Substitutions in a nanobody designed against a FeoA family protein

The target, a FeoA family protein from Wielerella bovis: MNAIQLDALPKGMIATITEIITNPHFGEHDDSVSQRLVALGFGQGQTVEVVARGILGTGPYAVRLGNQSQFFLRHAEARKIMCIPSQAA

The starting nanobody (VHH), numbered sequentially along the chain: EVQLVESGGGLVRAGGSLRLSCAASLRTLDINRLAFGWFRQDPGKEREFVAAIFWGDGLTSYPDSVKGRFTISKDNARNAVYLQMNNLKPEDTAVYYCAVEEGVFSVNGEADYWGQGTQVTVSS

The two are predicted to dock like this:
Amino acid sequence: MNAIQLDALPKGMIATITEIITNPHFGEHDDSVSQRLVALGFGQGQTVEVVARGILGTGPYAVRLGNQSQFFLRHAEARKIMCIPSQAA
Amino acid sequence: EVQLVESGGGLVRAGGSLRLSCAASLRTLDINRLAFGWFRQDPGKEREFVAAIFWGDGLTSYPDSVKGRFTISKDNARNAVYLQMNNLKPEDTAVYYCAVEEGVFSVNGEADYWGQGTQVTVSS
């Protein structure tokens, strides 16, 4: 039941986004990064799946939302997205 | 704001090579926060993602359809990105568009800024 950051979500596992959190990496730009992510569809309740990862494991992350939109995210952006993995039985 | 101008399209024989350029004119945006990419589109079809590069750290991504044949690169001095297309095939024929997004890169063709497109035609 615990939320994890998107960069920790196993490849192929579907999760539900719970919130966008701050990341000190972005400094004064953090709020605008959060607003951008929400505008693109990374809002609470949206489903998300990591479909591919970069070779070095630090990104980029290829992700797919429940509405089939796909994005490449860097590691710093992925760490801002909190999600709860699906536990469908 | 961002203005993008593509160039380098044309007619080429199958097996040949072509290099597309996308020159960016930036006003207030920090280029290191931008992702650049190329899409292509046949008439009546949706745009297809071809390549992306995150300017700040140089990370690149490609779909399997072009991996190994196409290379995206950047030129810091000219604020430009390039698409080197090798071993071209007739199915690569399309209008190629340069696109820019802040922070992330949308694979589904929902970028913030687009160029006018440049035609690439690959003949048998």

All structures and changes in binding described here were computed, and none was measured.

Variant 1. G56S added a small polar side chain in the nanobody's CDR2, where the glycine had made no consistent contact with the target. It was predicted to be neutral, so the starting design remained the parent sequence, meaning the best design so far and the basis for the next variant. The serine formed a hydrogen bond to target R74, while nanobody N108 lost its contact with target S69. An exposed hydrogen bond often earns little, because both partners can bond with water instead, and that may have been the case here.

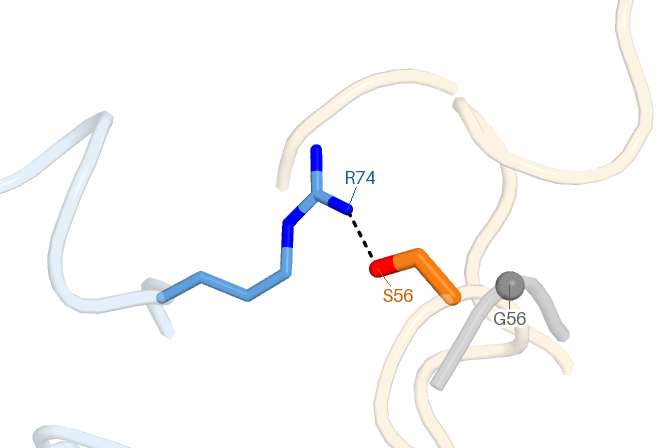
G56S is shown beside target R74, with the old residue in gray, the new side chain in orange and the target in blue. In every panel, a dashed line is a polar contact in that particular model; a bond that most other predictions lack is treated as absent in the text.

Variant 2. E101T replaced a CDR3 glutamate that only grazed R36, on a target helix. The variant came out neither ahead nor behind in the prediction and was not kept. The threonine made equally marginal contact with R36. Further along the loop, V104 gained a contact with target F71, V107 lost its own, and N108 lost its hydrogen bond to the backbone of target Q70. The glutamate was apparently contributing little in this background.

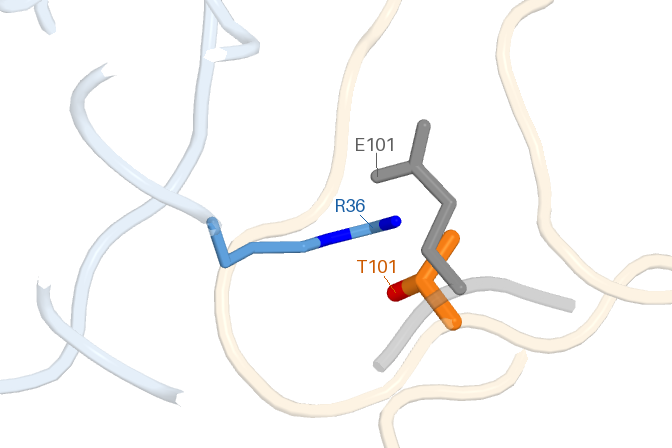
Position 101 of the nanobody is drawn with the E101T substitution and target R36.

Variant 3. S106R put a long, positively charged side chain in place of a CDR3 serine that rested against F71, on a target strand. The substitution was computed to be favorable and entered the parent sequence. The arginine kept the F71 contact and also reached L40 on the target helix, although N108 lost contact with target S69. It lay close to target R36 as well, which would ordinarily mean some repulsion. Arginine has a substantial hydrocarbon stem, however, and covering more hydrophobic surface probably outweighed the cost of the like charges.

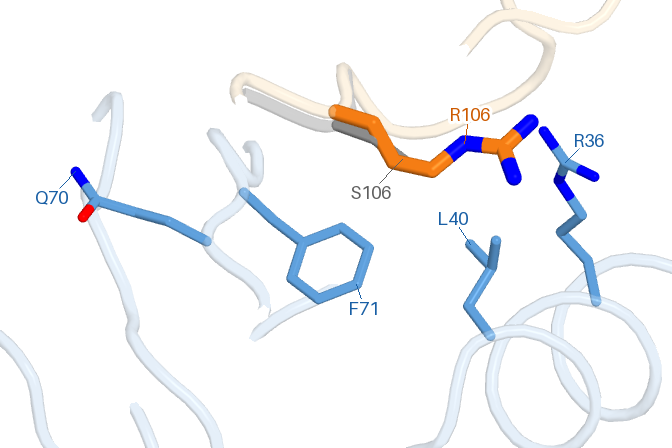
S106R appears with target residues R36, L40, Q70 and F71.

Variant 4. D57S removed a negative charge from CDR2, at an aspartate that had only a glancing contact with target R74. This variant underperformed badly in silico and was dropped. No reliable binding arrangement emerged, so there were no new contacts to inspect. The aspartate's sparse contacts did not explain so large a loss. It may have attracted R74 from a distance or helped to shape the CDR2 turn.

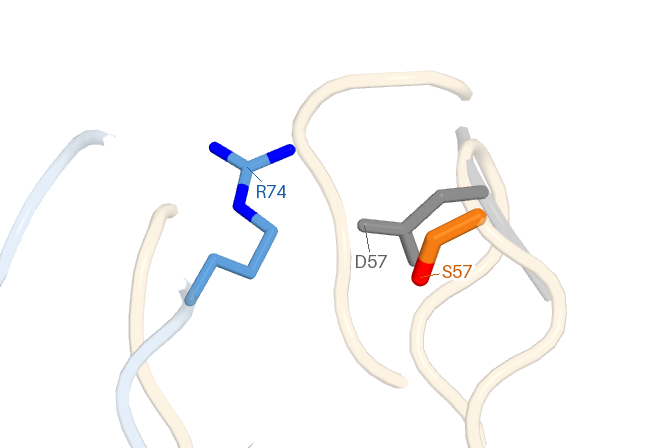
The D57S site is seen together with target R74.

Variant 5. V107L lengthened a hydrophobic CDR3 residue. The valine lay against Q70, F71 and F72 on the target strand, with a hydrogen bond from its backbone to that of Q70. Leucine came out ahead in the prediction and was carried forward alongside R106. It touched the same residues and kept the backbone bond, so the gain could not be traced to a new partner. Its extra carbon and more distant branch point may simply have fitted that surface more closely.

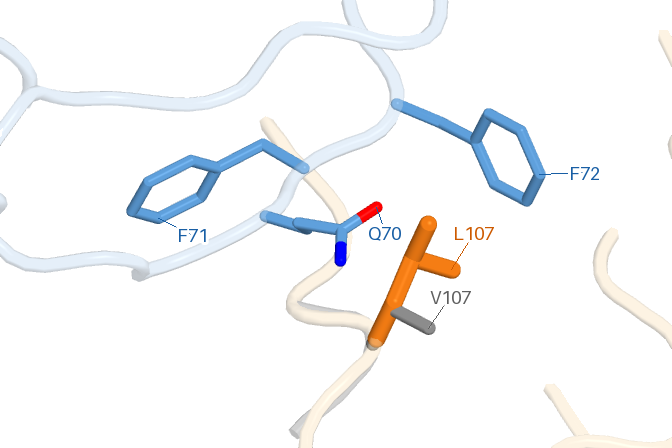
V107L is shown against target Q70, F71 and F72.

Variant 6. G103N introduced an amide side chain at a CDR3 glycine that had just brushed target R74 and E77. It was predicted to be beneficial, and the parent sequence now took on N103 too. The asparagine settled against V33 and E77, both in target helices, and made a hydrogen bond to E77. The likely explanation was that it filled space the glycine had left empty while offering a donor to the acidic group. Replacing glycine may also have made the loop less floppy.

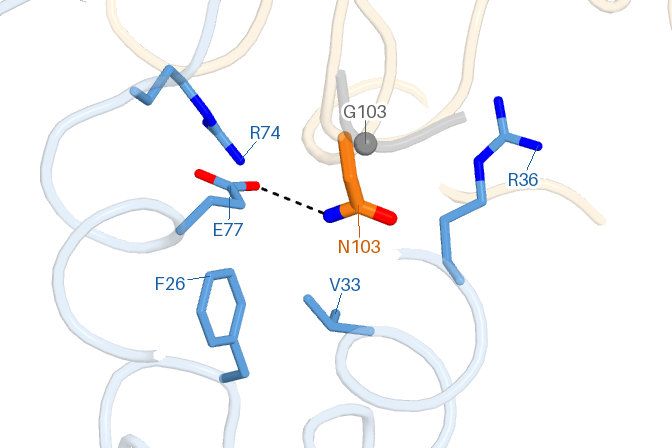
G103N is pictured among target F26, V33, R36, R74 and E77.

Variant 7. E101D shortened the acidic side chain at nanobody position 101 by one methylene group. In the current parent sequence, the glutamate had come to form a salt bridge with target R36. The variant outperformed its parent in silico, and D101 joined the retained substitutions. Aspartate made the same salt bridge, so the contacts alone did not account for the difference. A shorter side chain has less freedom to give up on binding, and it may have held the charge in a better position.

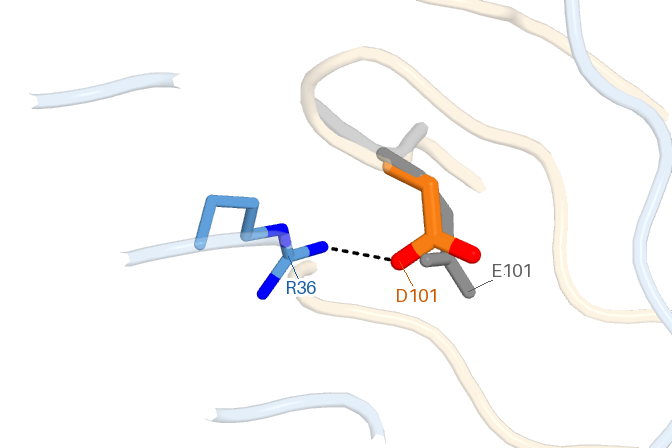
The close-up shows E101D and target R36.

Variant 8. L107V restored the original valine in CDR3, where the leucine contacted target Q70, F71 and F72 and was hydrogen bonded to Q70 through the backbone. The reversion was computed to be unfavorable, and leucine stayed. Valine preserved those local interactions, but a hydrogen bond between R33 in the nanobody's CDR1 and target S32 disappeared. Leucine had now been preferred in two backgrounds, which supported the idea of a subtle advantage in fit or in how the nanobody was seated.

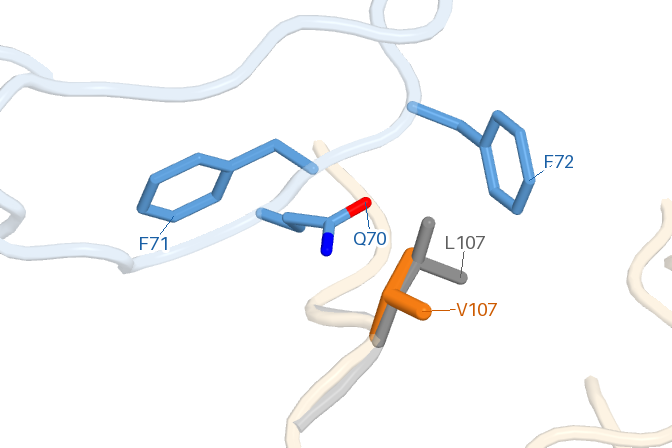
L107V is drawn next to target Q70, F71 and F72.

Variant 9. N103H exchanged the CDR3 asparagine, which touched target V33 and hydrogen bonded to target E77, for a polar ring. The predicted effect was neutral, leaving N103 in the parent sequence. Histidine kept the hydrogen bond and the V33 contact, and its ring leaned on target F26 instead of E77. Nanobody D57 also gained a salt bridge with target R74. These additions brought no net benefit, suggesting that what mattered at 103 was what both side chains offered: contact with V33 and a bond to E77.

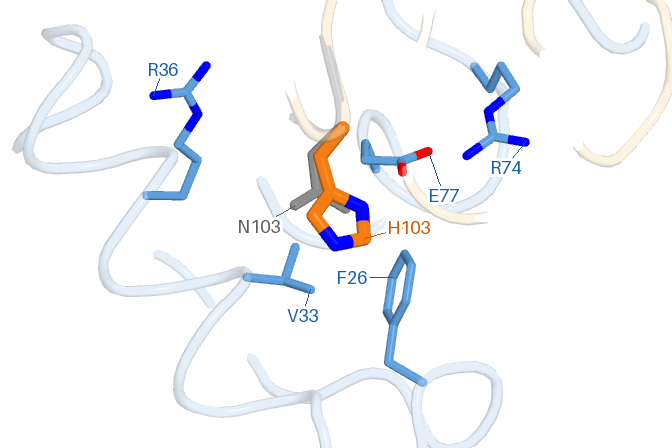
N103H appears with target F26, V33, R36, R74 and E77 around it.

Variant 10. V104Y placed a large aromatic residue at a CDR3 valine that nestled among target L40, F71 and L73. It came out far behind in the prediction and was discarded. The tyrosine still touched L40 and F71, but it lost L73 and instead pressed against target R36 and hydrogen bonded to it. Meanwhile, nanobody D101 lost its salt bridge with R36, the backbone of E102 lost its bond to R36, and N103 lost its bond to E77. The ring was probably too bulky for the hydrophobic recess and disturbed the polar interactions around it.

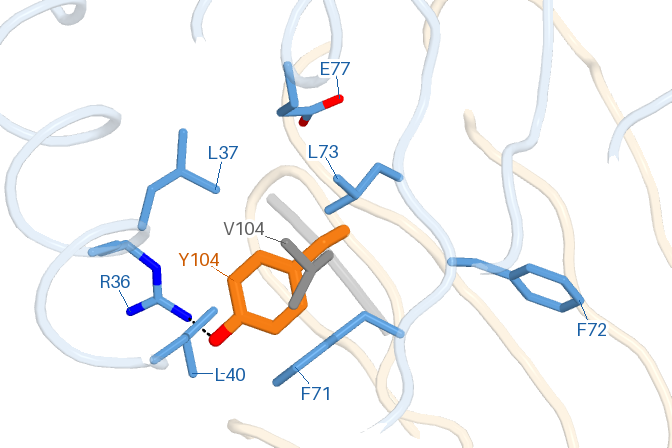
V104Y is shown with target R36, L37, L40, F71, F72, L73 and E77.

Variant 11. A52G removed the methyl group of a CDR2 alanine that touched target F72. This was predicted to be deleterious, so the alanine was retained. Glycine made no lasting contact with the target, and F105 in CDR3 also stopped packing against F72. Small as it was, the methyl group seemed to complete the hydrophobic surface around that ring, which also drew on nanobody F49, F54 and S61. Added backbone flexibility could have contributed to the loss.

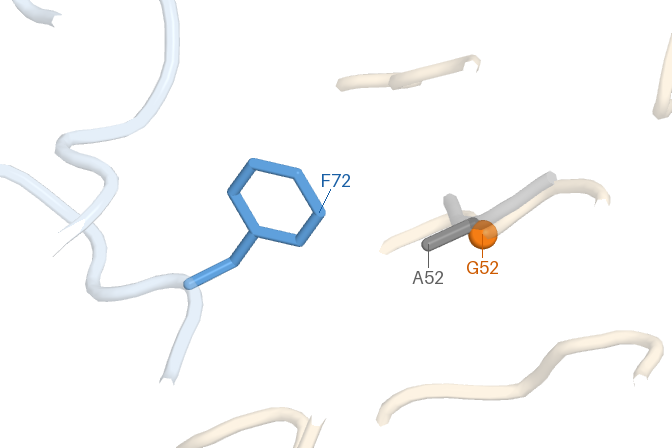
The A52G site is viewed alongside target F72.

Variant 12. D101R reversed the charge of the CDR3 aspartate that formed a salt bridge with target R36. The substitution was computed to be strongly unfavorable and was not adopted. The modelling produced no trustworthy complex. Presumably the variant both forfeited the salt bridge and set a bulky positive group against R36. Arginine near R36 had been accommodated at position 106, but there it had added hydrophobic contact without displacing an acidic partner.

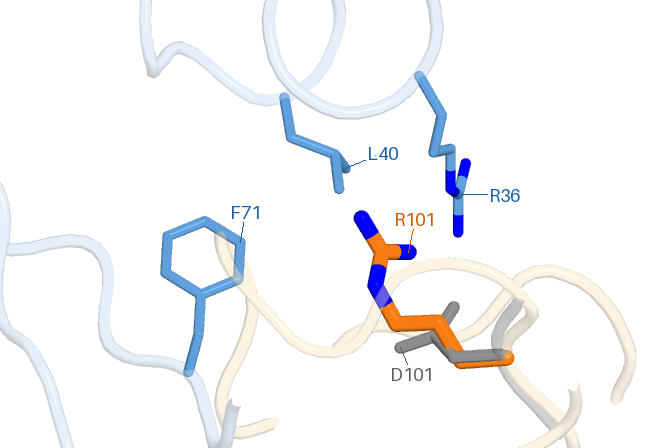
D101R is laid onto the pose of the parent sequence, with target R36, L40 and F71 drawn.

Variant 13. D101T replaced that same aspartate, the partner of target R36, with an uncharged residue of similar size. It underperformed by a wide margin in silico, and D101 stayed. Again, no dependable binding arrangement was found. Threonine had been neutral at this position in variant 2, but there it replaced a glutamate that scarcely engaged R36. The design appeared to have become dependent on the salt bridge since then, perhaps because R106 had brought more positive charge into the area. A substitution tolerated in one background therefore needed retesting in another.

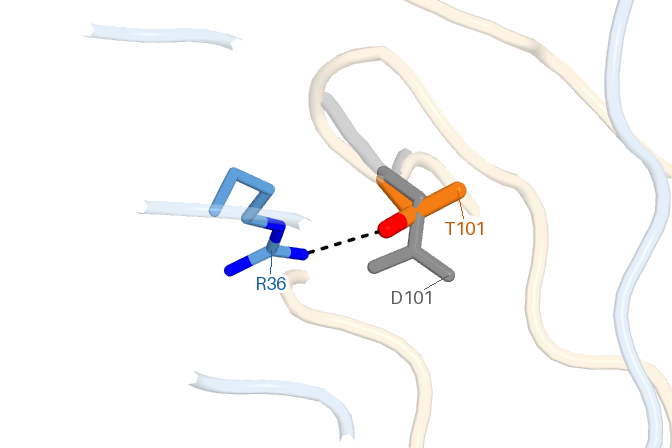
D101T is pictured with target R36.

Variant 14. R106S returned the original serine to CDR3, removing an arginine that lay against target L40 and F71 and close to target R36. The variant came out behind in the prediction, so the arginine was kept. Serine touched only F71. Relieving the like-charge proximity evidently did not make up for losing L40, in agreement with variant 3. Whether an uncharged side chain of similar length would have done as well was not tested.

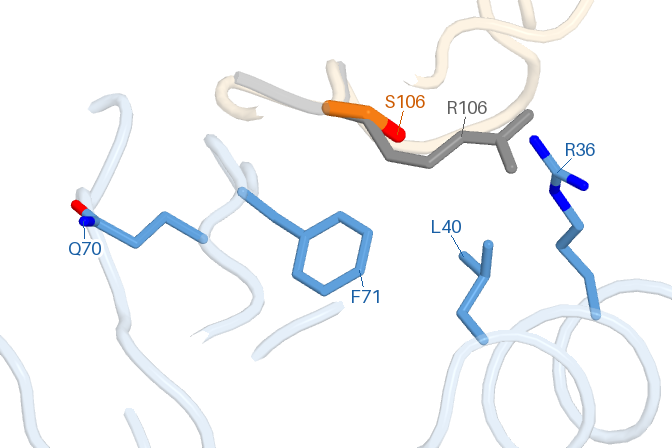
R106S is shown near target R36, L40, Q70 and F71.

Variant 15. F54E swapped a CDR2 phenylalanine for an acid, at a position whose ring covered target F72, L73 and R74. It was predicted to be highly deleterious and was set aside. The variant could not be placed on the target with any confidence. Although a glutamate might in principle have paired with R74, it could not supply a broad nonpolar face, and burying its charge beside F72 and L73 would probably have been costly.

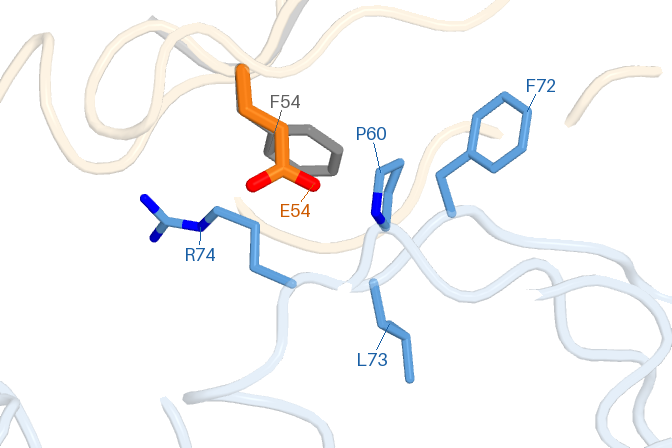
F54E is superimposed on the pose of the parent sequence, with target P60, F72, L73 and R74.

Variant 16. D112V put a hydrophobic residue in place of an aspartate late in CDR3 that, like D101, formed a salt bridge with target R36. The change was computed to be very unfavorable, leaving the parent sequence as it was. Valine made only fleeting contact with R36 and had no way to offset its charge. Together with the results at 101, this suggested that the two aspartates were not redundant, since neither made up for the loss of the other.

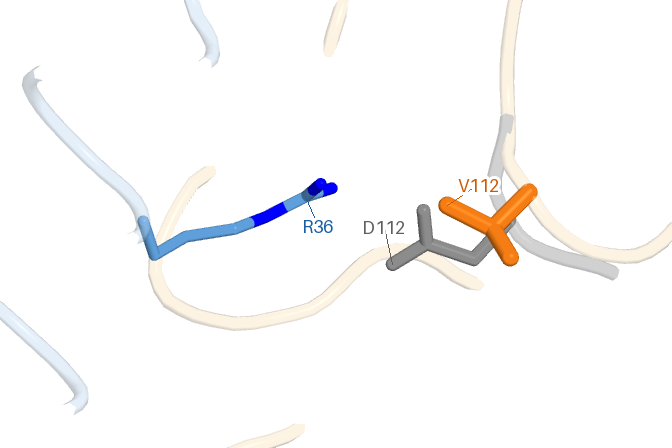
The close-up shows D112V beside target R36.

Variant 17. F105P introduced proline at a CDR3 phenylalanine that lay against target F72 and shared a backbone hydrogen bond with it. The variant fell far behind in the prediction and was not kept. Proline still touched F72 and retained a backbone bond, but the nanobody shifted on the target. Nanobody F54 lost contact with target L73, and N103 lost both its contact with V33 and its hydrogen bond to E77. Proline lacks an amide hydrogen and restricts the backbone, so it probably distorted the stretch running along the target strand, besides removing an aromatic ring.

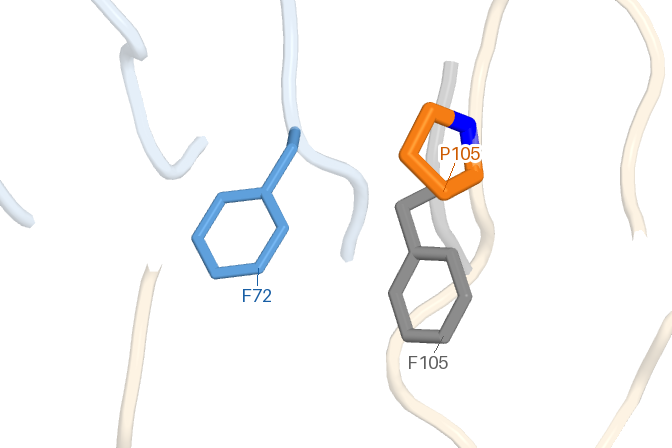
F105P is drawn with target F72.

The best design overall was E101D+G103N+S106R+V107L, with all four substitutions in CDR3. It far outperformed the starting nanobody in silico, and its interface was modelled with confidence.

Its sequence: EVQLVESGGGLVRAGGSLRLSCAASLRTLDINRLAFGWFRQDPGKEREFVAAIFWGDGLTSYPDSVKGRFTISKDNARNAVYLQMNNLKPEDTAVYYCAVDENVFRLNGEADYWGQGTQVTVSS

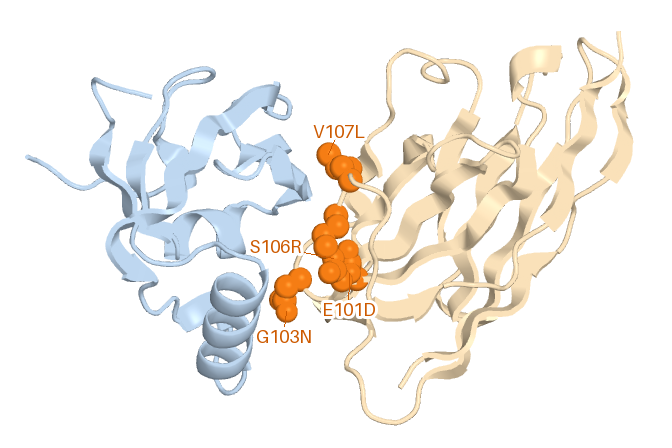
The whole final complex is shown with the target in pale blue, the nanobody in pale orange and the side chains that differ from the start as orange spheres.

Taken together, the predictions favored a binder whose CDR3 ran along the target's Q70 to F72 strand, with backbone hydrogen bonds from positions 105, 107 and 108. Leucine suited 107 better than valine, the compact V104 suited the recess formed by target L40, F71 and L73, and the long R106 reached target L40 where serine did not. Around target F72, the predictions favored keeping aromatic residues at nanobody positions 54 and 105 and the methyl group of A52.

On the polar side, they favored aspartates at nanobody positions 101 and 112 to meet target R36, asparagine or histidine at 103 to bond with target E77, and retention of D57 near target R74. The changes to avoid, by the same predictions, were removing those acids from the improved design, putting a bulky ring at 104, charging position 54, trimming 52 to glycine and placing proline at 105.